# Side-chain swaps in a minibinder for an ABC transporter substrate-binding protein

The target is an ABC transporter substrate-binding protein from the Terrabacteria group.

Target sequence: MNLTKTKKTTKLFTIILAASLLAGACSNNQSTDSDDTSGQTETPTDDSTTESKTSEKVTLTLLAYDSFTPSPNIFDDFTAQTGINVEISLGGDAGELVTKAGLTSGNPEADVLWGVDNTLLSRATSKNIFTPYATKNLADLDESARKLVPNNEATPVDTGDVCINYDVNWFKQRNLAPPLTLRALTSSNYANLLVVPSPVSSSPGLAFMLATIAEFGQDGWGDYWKSLKQNGTLIVSDWTTAYYTEFSGSSGKGDRPIVVSYGSSPPAEMIFANPRPTTAPTAVAALTCFRQVEFAGILRGTKHEREAQLLIDYLTDIKFQEDLPLTLFVYPANTKANLPEDFVKYSLRPESPLQLDPDLISNNLLFWLDEFTNIVLR

Starting binder sequence: MLRRSDFSDEFVEAFDEAVEWFRDRYGDPFADPESFERAKRYLEYRFRQLGMMRDFRQYFALRYGDRL

The two are predicted to dock like this:
């Protein structure tokens, strides 16, 4: 059973590597349309003669990761307001998207990319895959997310948190305070109580490793993990094993009352349960949360730059932003967007979450993953 | 036309386990249309986190297409 989930996670990493090795085949399509340079020198006055051809509809391609699951009709209002059609193209995981967009930089096969996160942002910007744009909603976007893109290289579109989650009743029944900080997890009070999905094979595990680097620094995080190992921390291959097999919460059968999961996990317990519980059976230790940020961007070289700008504005508008919590289980980047009641009540978000500079992540990630592997194997 | 044999045993086992988790803790997914929609959203939530939405979309349609 655990081997099955390990294979699936390993397969995902293998797919990313294989996509990189096949990149040479994509370059054959770039050379035929490079001569449209006259577009910069032509005046809009000639376009007034084409106003009678308003039956032409622009179709934008929105390239997104496979887990992009907005409501089916979410773009209907955009199309009604602008006359612009949106077609979603799913291109694998976020790393595969950055690889594909990088190979076609300056002559893209899509107009807008959704789903570059803060772990990939430096790689995306270094490949010059985006045309900068300041959305009309810029002032409404989360300030800490905007600071990651000070030149509007890309636009924050959602945030999420990876946090320590705990089984509320397990601690209540034992009159034991739940862990509130990363340091607390090394206390003998929590020996053998924590389960973590591996940083090597899972996104939330990676985010938790980055949280420990943010908290303890490059010189201290290794010793922290040695202490977690000595304190009986269980490391499993993926989030599903951690949350549904090993975690005791949600009336599960696991032995571990502490798990790495999402800030959105307690709201999910309320949303899906029937009968609906009176209060969430799990909670978040907010001081442990690592902030994830996802970006959308206009692909440099699109022939539809103005239409792409309108799409970025729509992606940051209230209607699209309020679709995110119940479809992608992420938080709006637009601070004016309302959250569903269960998110408001059970999704505590830290004012000062753990974060790392995207450049620091990009420069060290492979080294940190190798160090992690050496620490847990010893 | 997709068939059961187009999906790994590991994926199908994870899918069936997730359905039984929902049934055991959140109620019969087939009790009424609202329960089915909640179960679909739960399965989407769960397989989104695993990065397996491509297989999920195809297998869910194969398994429950007559209820969509």
């Amino acid at each position: 059973m655990n081997l099955t989930k390990t294979k699936k996670t390993t397969k995902l990493f293998t797919i990313i590597l294989a996509a990189s090795l096949l990149a040479g085949a994509c370059s054959n399509n770039q050379s035929t349309d490079s001569d449209d340079t006259s577009g910069q020198t032509e005046t809009p006055t000639d376009d007034s003669t084409t106003e009678s051809k308003t039956s032409e509809k622009v179709t934008l391609t929105l390239l997104a990761y496979d887990s992009f699951t907005p409501s089916p009709n979410i773009f209907d209002d955009f199309t009604a307001q602008t006359g612009i059609n949106v077609e979603i193209s799913l291109g694998g995981d976020a790393g595969e998207l950055v690889t594909k967009a990088g190979l076609t930089s300056g002559n893209p096969e899509a107009d807008v990319l959704w789903g570059v996160d803060n772990t990939l942002l430096s790689r995306a910007t270094s490949k010059n895959i985006f045309t900068p744009y300041a959305t009309k909603n810029l002032a409404d976007l989360d300030e800490s997310a905007r600071k990651l893109v000070p030149n509007n290289e890309a636009t924050p579109v959602d945030t999420g948190d990876v946090c320590i989650n705990y089984d509320v009743n397990w601690f209540k029944q034992r009159n034991l305070a739940p862990p509130l900080t990363l340091r607390a997890l090394t206390s003998s009070n929590y020996a053998n109580l924590l389960v973590v999905p591996s940083p090597v094979s899972s996104s939330p595990g990676l985010a938790f490793m980055l949280a420990t680097i943010a908290e303890f620094g490059q010189d201290g995080w290794g010793d922290y993990w040695k202490s977690l190992k000595q304190n009986g921390t269980l490391i499993v291959s993926d989030w599903t094993t951690a949350y549904y097999t090993e975690f005791s919460g949600s009336s599960g059968k696991g032995d571990r009352p502490i798990v790495v999961s999402y800030g959105s996990s307690p709201p999910a317990e309320m949303i899906f349960a029937n009968p609906r519980p009176t209060t969430a059976p799990t909670a978040v230790a907010a001081l442990t949360c690592f902030r994830q940020v996802e970006f959308a961007g206009i692909l440099r070289g699109t022939k539809h730059e103005r239409e792409a700008q309108l799409l970025i504005d729509y992606l940051t508008d209230i209607k699209f932003q309020e679709d995110l919590p119940l479809t992608l289980f992420v938080y709006p980047a637009n601070t004016k967007a309302n959250l569903p009641e269960d998110f408001v009540k059970y999704s505590l978000r830290p004012e000062s979450p753990l974060q790392l500079d995207p450049d620091l992540i990009s420069n060290n990630l492979l080294f940190w993953l190798d160090e992690f592997t050496n620490i847990v194997l010893r | 036309m997709l068939r059961r044999s187009d999906f790994s045993d590991e994926f199908v086992e994870a899918f069936d386990e997730a359905v039984e988790w929902f049934r055991d803790r959140y109620g019969d997914p087939f009790a009424d249309p609202e329960s089915f929609e909640r179960a679909k959203r739960y399965l989407e939530y769960r397989f989104r986190q695993l990065g397996m939405m491509r297989d999920f979309r195809q297998y869910f349609a194969l398994r429950y297409g007559d209820r969509l």

All structures and outcomes here are computed predictions, with no experimental confirmation.

## 1. Binder positions 21 and 48

The predicted affinity conferred by tryptophan 21 to phenylalanine and arginine 48 to leucine exceeds that of the starting design. Phe21 keeps contact with target Tyr244 and adds Ser250 and Ser251. Leu48 gives up arginine's hydrogen bonds but still lies against target Ser67 and Leu328 and gains Phe329, a patch that plausibly suits a nonpolar side chain. Neither swap is isolated. Both enter the template, the best design so far.

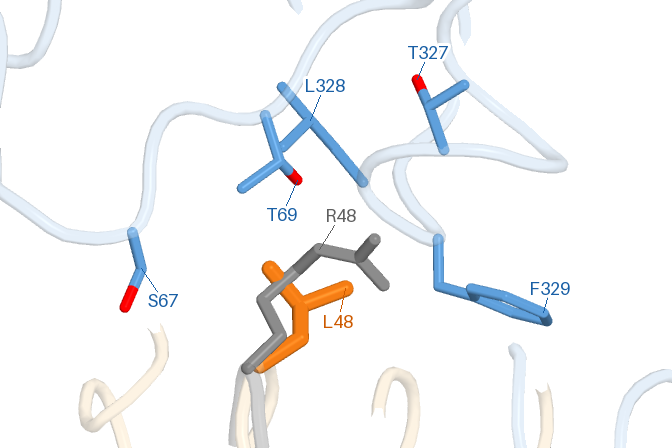
Arginine 48 to leucine near target Ser67, Thr69, Leu328 and Phe329, with the old side chain gray, the new one orange and target residues blue. Throughout, dashed lines are the polar contacts of just the one model drawn; the text follows the consensus of the predictions, so the two can differ.

## 2. Binder positions 13 and 42

Next to the template, the mutant with glutamate 13 to arginine and tyrosine 42 to phenylalanine is predicted to bind about equally well. Position 13 stays off the interface. Phe42 keeps target Phe272 and adds Tyr244, so the hydroxyl seems dispensable, while binder Tyr26 loses target Phe272. The template stands.

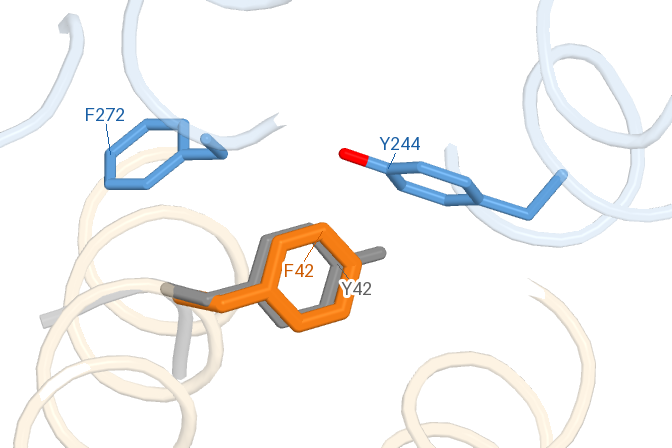
Tyrosine 42 to phenylalanine with target Tyr244 and Phe272.

## 3. Binder positions 9, 53 and 58

With the template as the baseline, aspartate 9 to glutamate, methionine 53 to leucine and glutamine 58 to asparagine lower predicted affinity. Leu53 repeats methionine's contacts with target Ser67 and Thr69, and the other positions never touch the target consistently. The contacts do not explain the loss, and the swaps are dropped.

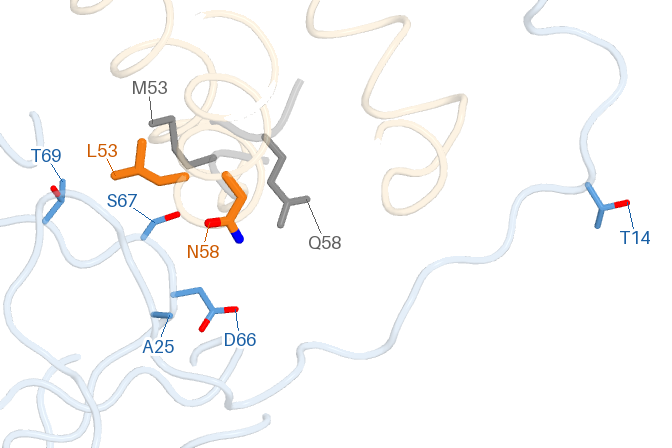
Methionine 53 to leucine and glutamine 58 to asparagine with target Asp66, Ser67 and Thr69.

## 4. Binder positions 42, 46 and 48

The predicted affinity conferred by tyrosine 42 to phenylalanine, arginine 46 to glutamine and leucine 48 to arginine trails far behind the template's. No reliable complex emerges. Since mutant 2 tolerates Phe42, the likelier causes are shortening Arg46, which rests on target Tyr244, or returning a charge beside target Leu328 and Phe329. The template stays.

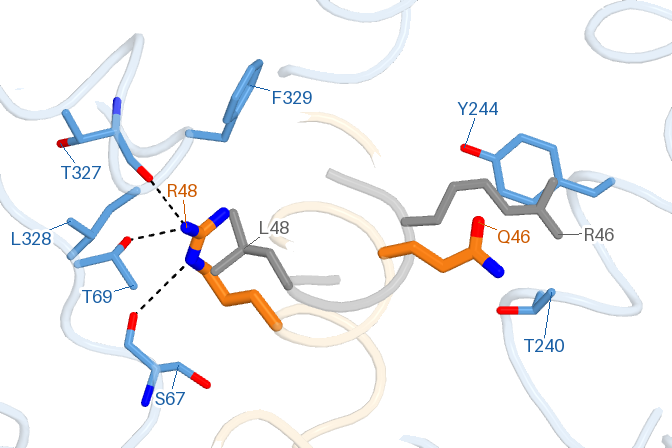
Leucine 48 to arginine and arginine 46 to glutamine with target Tyr244, Leu328 and Phe329.

## 5. Binder positions 38 and 41

Next to the template, the mutant with arginine 38 to tyrosine and arginine 41 to glycine is expected to bind much worse. Its placement is uncertain, and it is discarded. In the template, Arg38 meets target Asn274 and Arg41 grazes Ile271 and Phe272. Glycine may weaken the second helix, and both swaps remove positive charge.

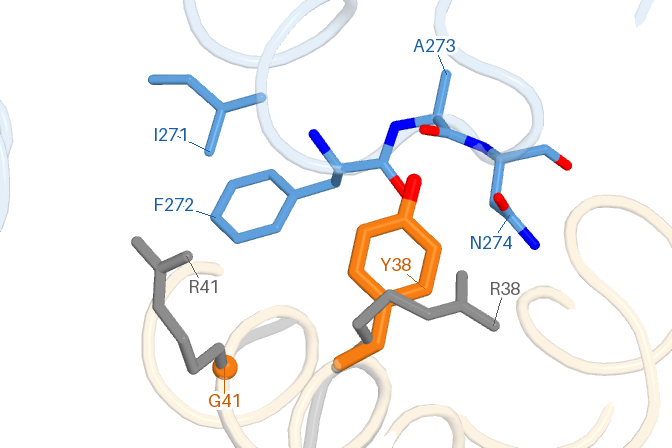
Arginine 38 to tyrosine and arginine 41 to glycine, laid onto the template's pose near target Phe272 and Asn274.

## 6. Binder positions 49 and 51

Against the template, glutamine 49 to alanine and glycine 51 to threonine sharply lower predicted affinity, leaving no dependable binding mode. Alanine probably cannot fill glutamine's place against target Trp239 and Tyr262. Threonine may also strain the binder loop, where glycine brushes target Ser67. Neither is kept.

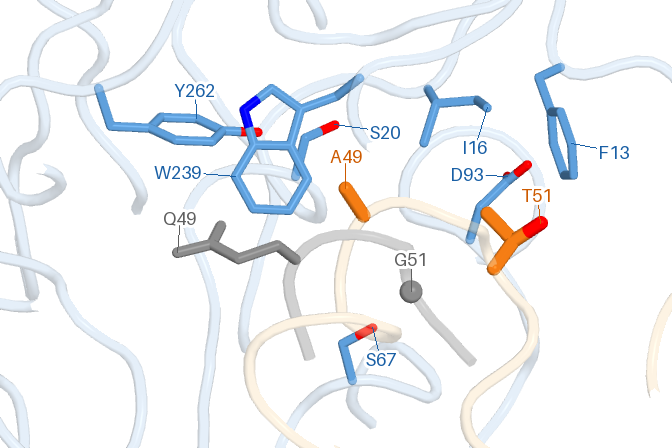
Glutamine 49 to alanine and glycine 51 to threonine with target Ser67, Trp239 and Tyr262.

## 7. Binder positions 9 and 52

The predicted affinity conferred by aspartate 9 to glutamine and methionine 52 to leucine roughly equals the template's. Position 9 remains clear of the target, and either side chain at 52 only skims target Ser67, consistent with peripheral roles. The template is unchanged.

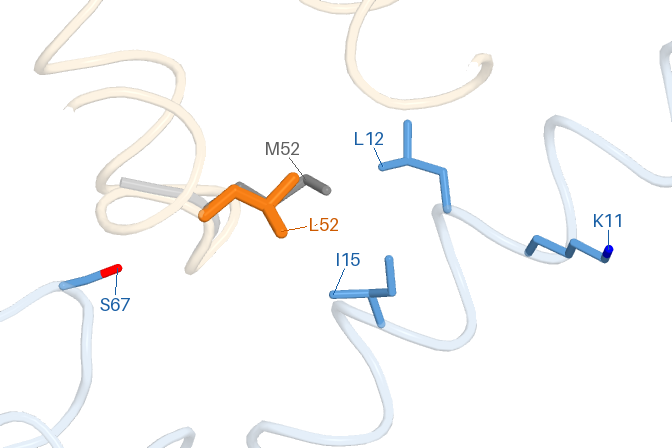
Methionine 52 to leucine with target Lys11, Leu12, Ile15 and Ser67.

## 8. Binder positions 42 and 49

Next to the template, the mutant with tyrosine 42 to phenylalanine and glutamine 49 to lysine is predicted to bind better. Phe42 again bridges target Tyr244 and Phe272. Lys49 retains target Trp239 and Tyr262 and adds a hydrogen bond to the Phe329 backbone. Its long chain seems suited to passing aromatic rings and placing an amine beyond them. Mutant 2 gains nothing overall with Phe42, making lysine the likelier contributor, though it is never tested alone. Both swaps join the template.

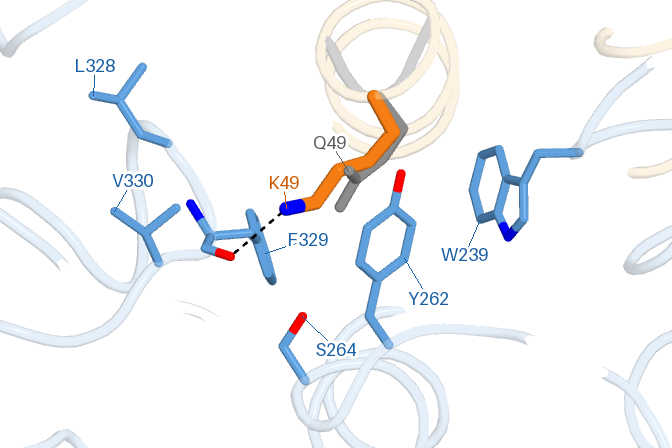
Glutamine 49 to lysine with target Trp239, Tyr262, Leu328 and Phe329.

## 9. Binder positions 42 and 57

With the template as the baseline, phenylalanine 42 to arginine and arginine 57 to leucine greatly reduce expected affinity. The model finds no convincing complex. Arg57 only grazes target Thr69, so replacing the ring between target Tyr244 and Phe272 with a charge is the more probable cause. Both are dropped.

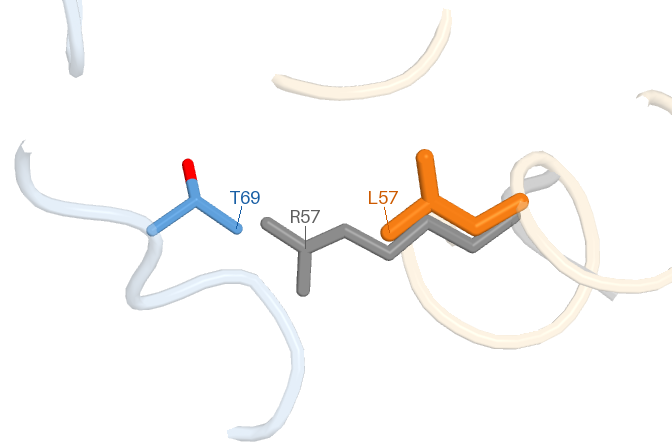
Arginine 57 to leucine, laid onto the template's pose beside target Thr69.

## 10. Binder positions 24 and 48

The predicted affinity conferred by aspartate 24 to proline and leucine 48 to phenylalanine falls far below the template's, with no trustworthy pose. Asp24 has only marginal contact with target Lys253, but proline could disrupt the first helix. Phenylalanine may also be too bulky against target Ser67 and Leu328. The template holds.

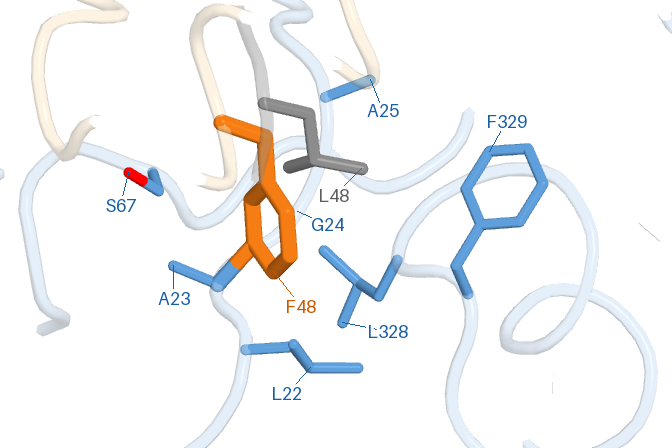
Leucine 48 to phenylalanine with target Ser67, Leu328 and Phe329.

## 11. Binder positions 45 and 48

Next to the template, the mutant with tyrosine 45 to methionine and leucine 48 to methionine is predicted to bind far worse. It cannot be positioned reliably and is set aside. Tyr45 nestles among target Trp239, Ala268, Phe272 and Phe329, and Leu48 adjoins target Ser67 and Leu328. Flexible methionines may fit less snugly, suggesting that hydrophobicity alone is insufficient.

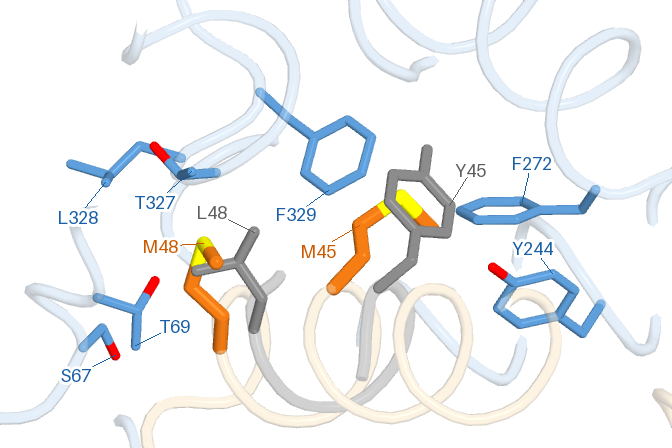
Tyrosine 45 to methionine and leucine 48 to methionine with target Phe272, Leu328 and Phe329.

## 12. Binder positions 14, 47 and 50

Against the template, alanine 14 to glutamine, phenylalanine 47 to alanine and leucine 50 to alanine raise predicted affinity. Gln14 reaches the target where alanine does not, hydrogen bonding to Asp238 and resting on Thr240. Ala47 loses a faint contact with target Ser67, and Ala50 only brushes target Trp239 and Thr240. The smaller residues may let the binder resettle, as Lys49 and Arg57 gain hydrogen bonds to target Tyr262 and Asp66, respectively. Credit cannot be divided, and all three swaps enter the template.

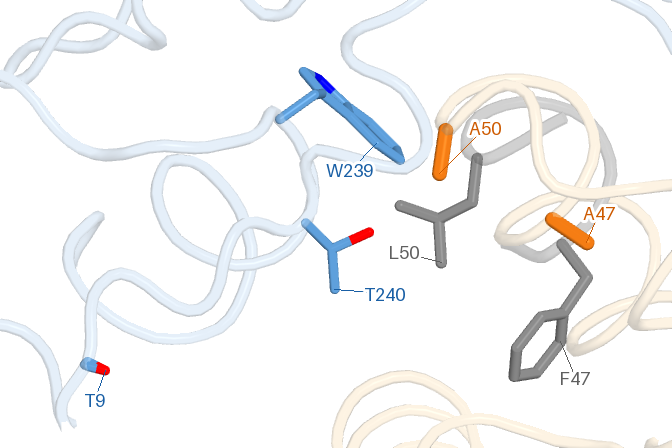
Leucine 50 to alanine and phenylalanine 47 to alanine with target Trp239 and Thr240.

## 13. Binder positions 14, 42 and 54

The predicted affinity conferred by glutamine 14 to histidine, phenylalanine 42 to leucine and arginine 54 to glutamate trails the template's by a wide margin. His14 preserves the bond to target Asp238, but Leu42 loses target Tyr244, as does binder Phe21. Glu54 turns a salt bridge with target Asp66 into a pairing of like charges. Repulsion and poorer aromatic packing probably both matter, and the template remains.

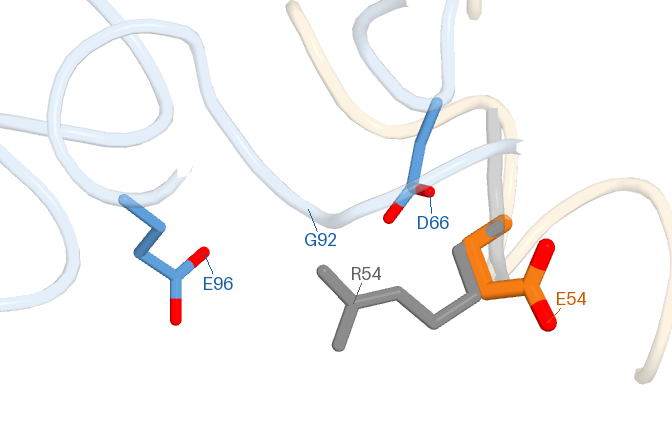
Arginine 54 to glutamate with target Asp66, Gly92 and Glu96.

## 14. Binder positions 41 and 51

Next to the template, the mutant with arginine 41 to leucine and glycine 51 to histidine is expected to bind much worse. Leu41 keeps target Phe272, while His51 meets target Ser203 rather than Ser67. The binder shifts, and Gln14 loses target Asp238 and Thr240. As in mutant 6, the loop may need glycine's flexibility, though neither mutant isolates it. The swaps are dropped.

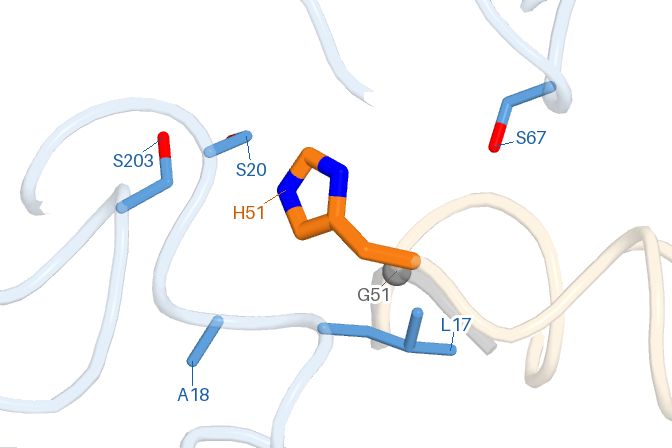
Glycine 51 to histidine with target Ser67 and Ser203.

## 15. Binder positions 10 and 45

With the template as the baseline, glutamate 10 to lysine and tyrosine 45 to leucine steeply lower predicted affinity, and no credible pose results. Lys10 reverses a charge that pairs with target Lys11. Leu45 removes the ring lying against target Ala268, Phe272 and Phe329, echoing mutant 11. Either could be responsible, and neither is kept.

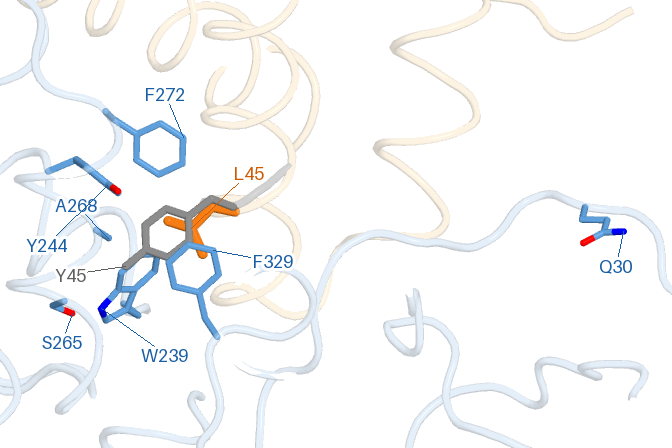
Tyrosine 45 to leucine with target Trp239, Ala268, Phe272 and Phe329.

## The resulting design

Mutant 12 is best overall, with a confidently modelled interface and far stronger predicted binding than the start. It carries Gln14, Phe21, Phe42, Ala47, Leu48, Lys49 and Ala50.

Final binder sequence: MLRRSDFSDEFVEQFDEAVEFFRDRYGDPFADPESFERAKRFLEYRALKAGMMRDFRQYFALRYGDRL

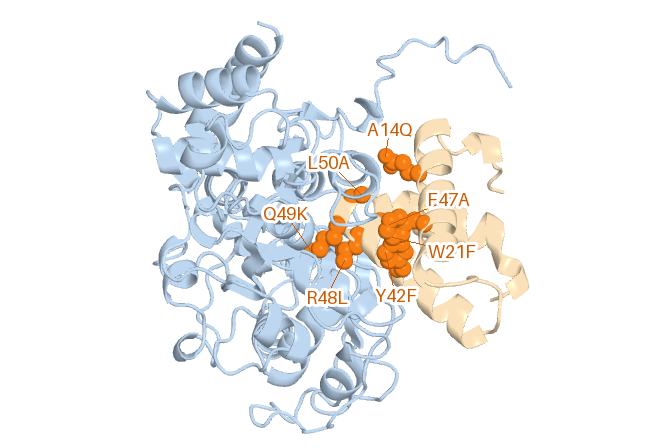
The final complex, with the target pale blue, the binder pale orange and side chains that differ from the start as orange spheres.

## What the target wants from a binder

The predictions favor aromatic rings at binder positions 21, 26, 42 and 45, covering target Tyr244, Phe272 and Phe329. Beside them, they favor leucine at 48 against target Leu328, and lysine at 49, which passes target Trp239 and Tyr262 to bond with the backbone of Leu328 and Phe329. Alanine suffices at 47 and 50.

Around this core, the favored design pairs binder Gln14 with target Asp238, binder Arg54 with target Asp66, and binder Glu10 and Asp24 with target Lys11 and Lys253. It also retains its arginines at 38, 41 and 46.

The predictions argue against nonaromatic residues at 42 or 45, replacing Leu48, truncating 49, reversing the charge at 10 or 54, putting proline or glycine within the helices, and enlarging Gly51. These are inferences from swaps made in combination.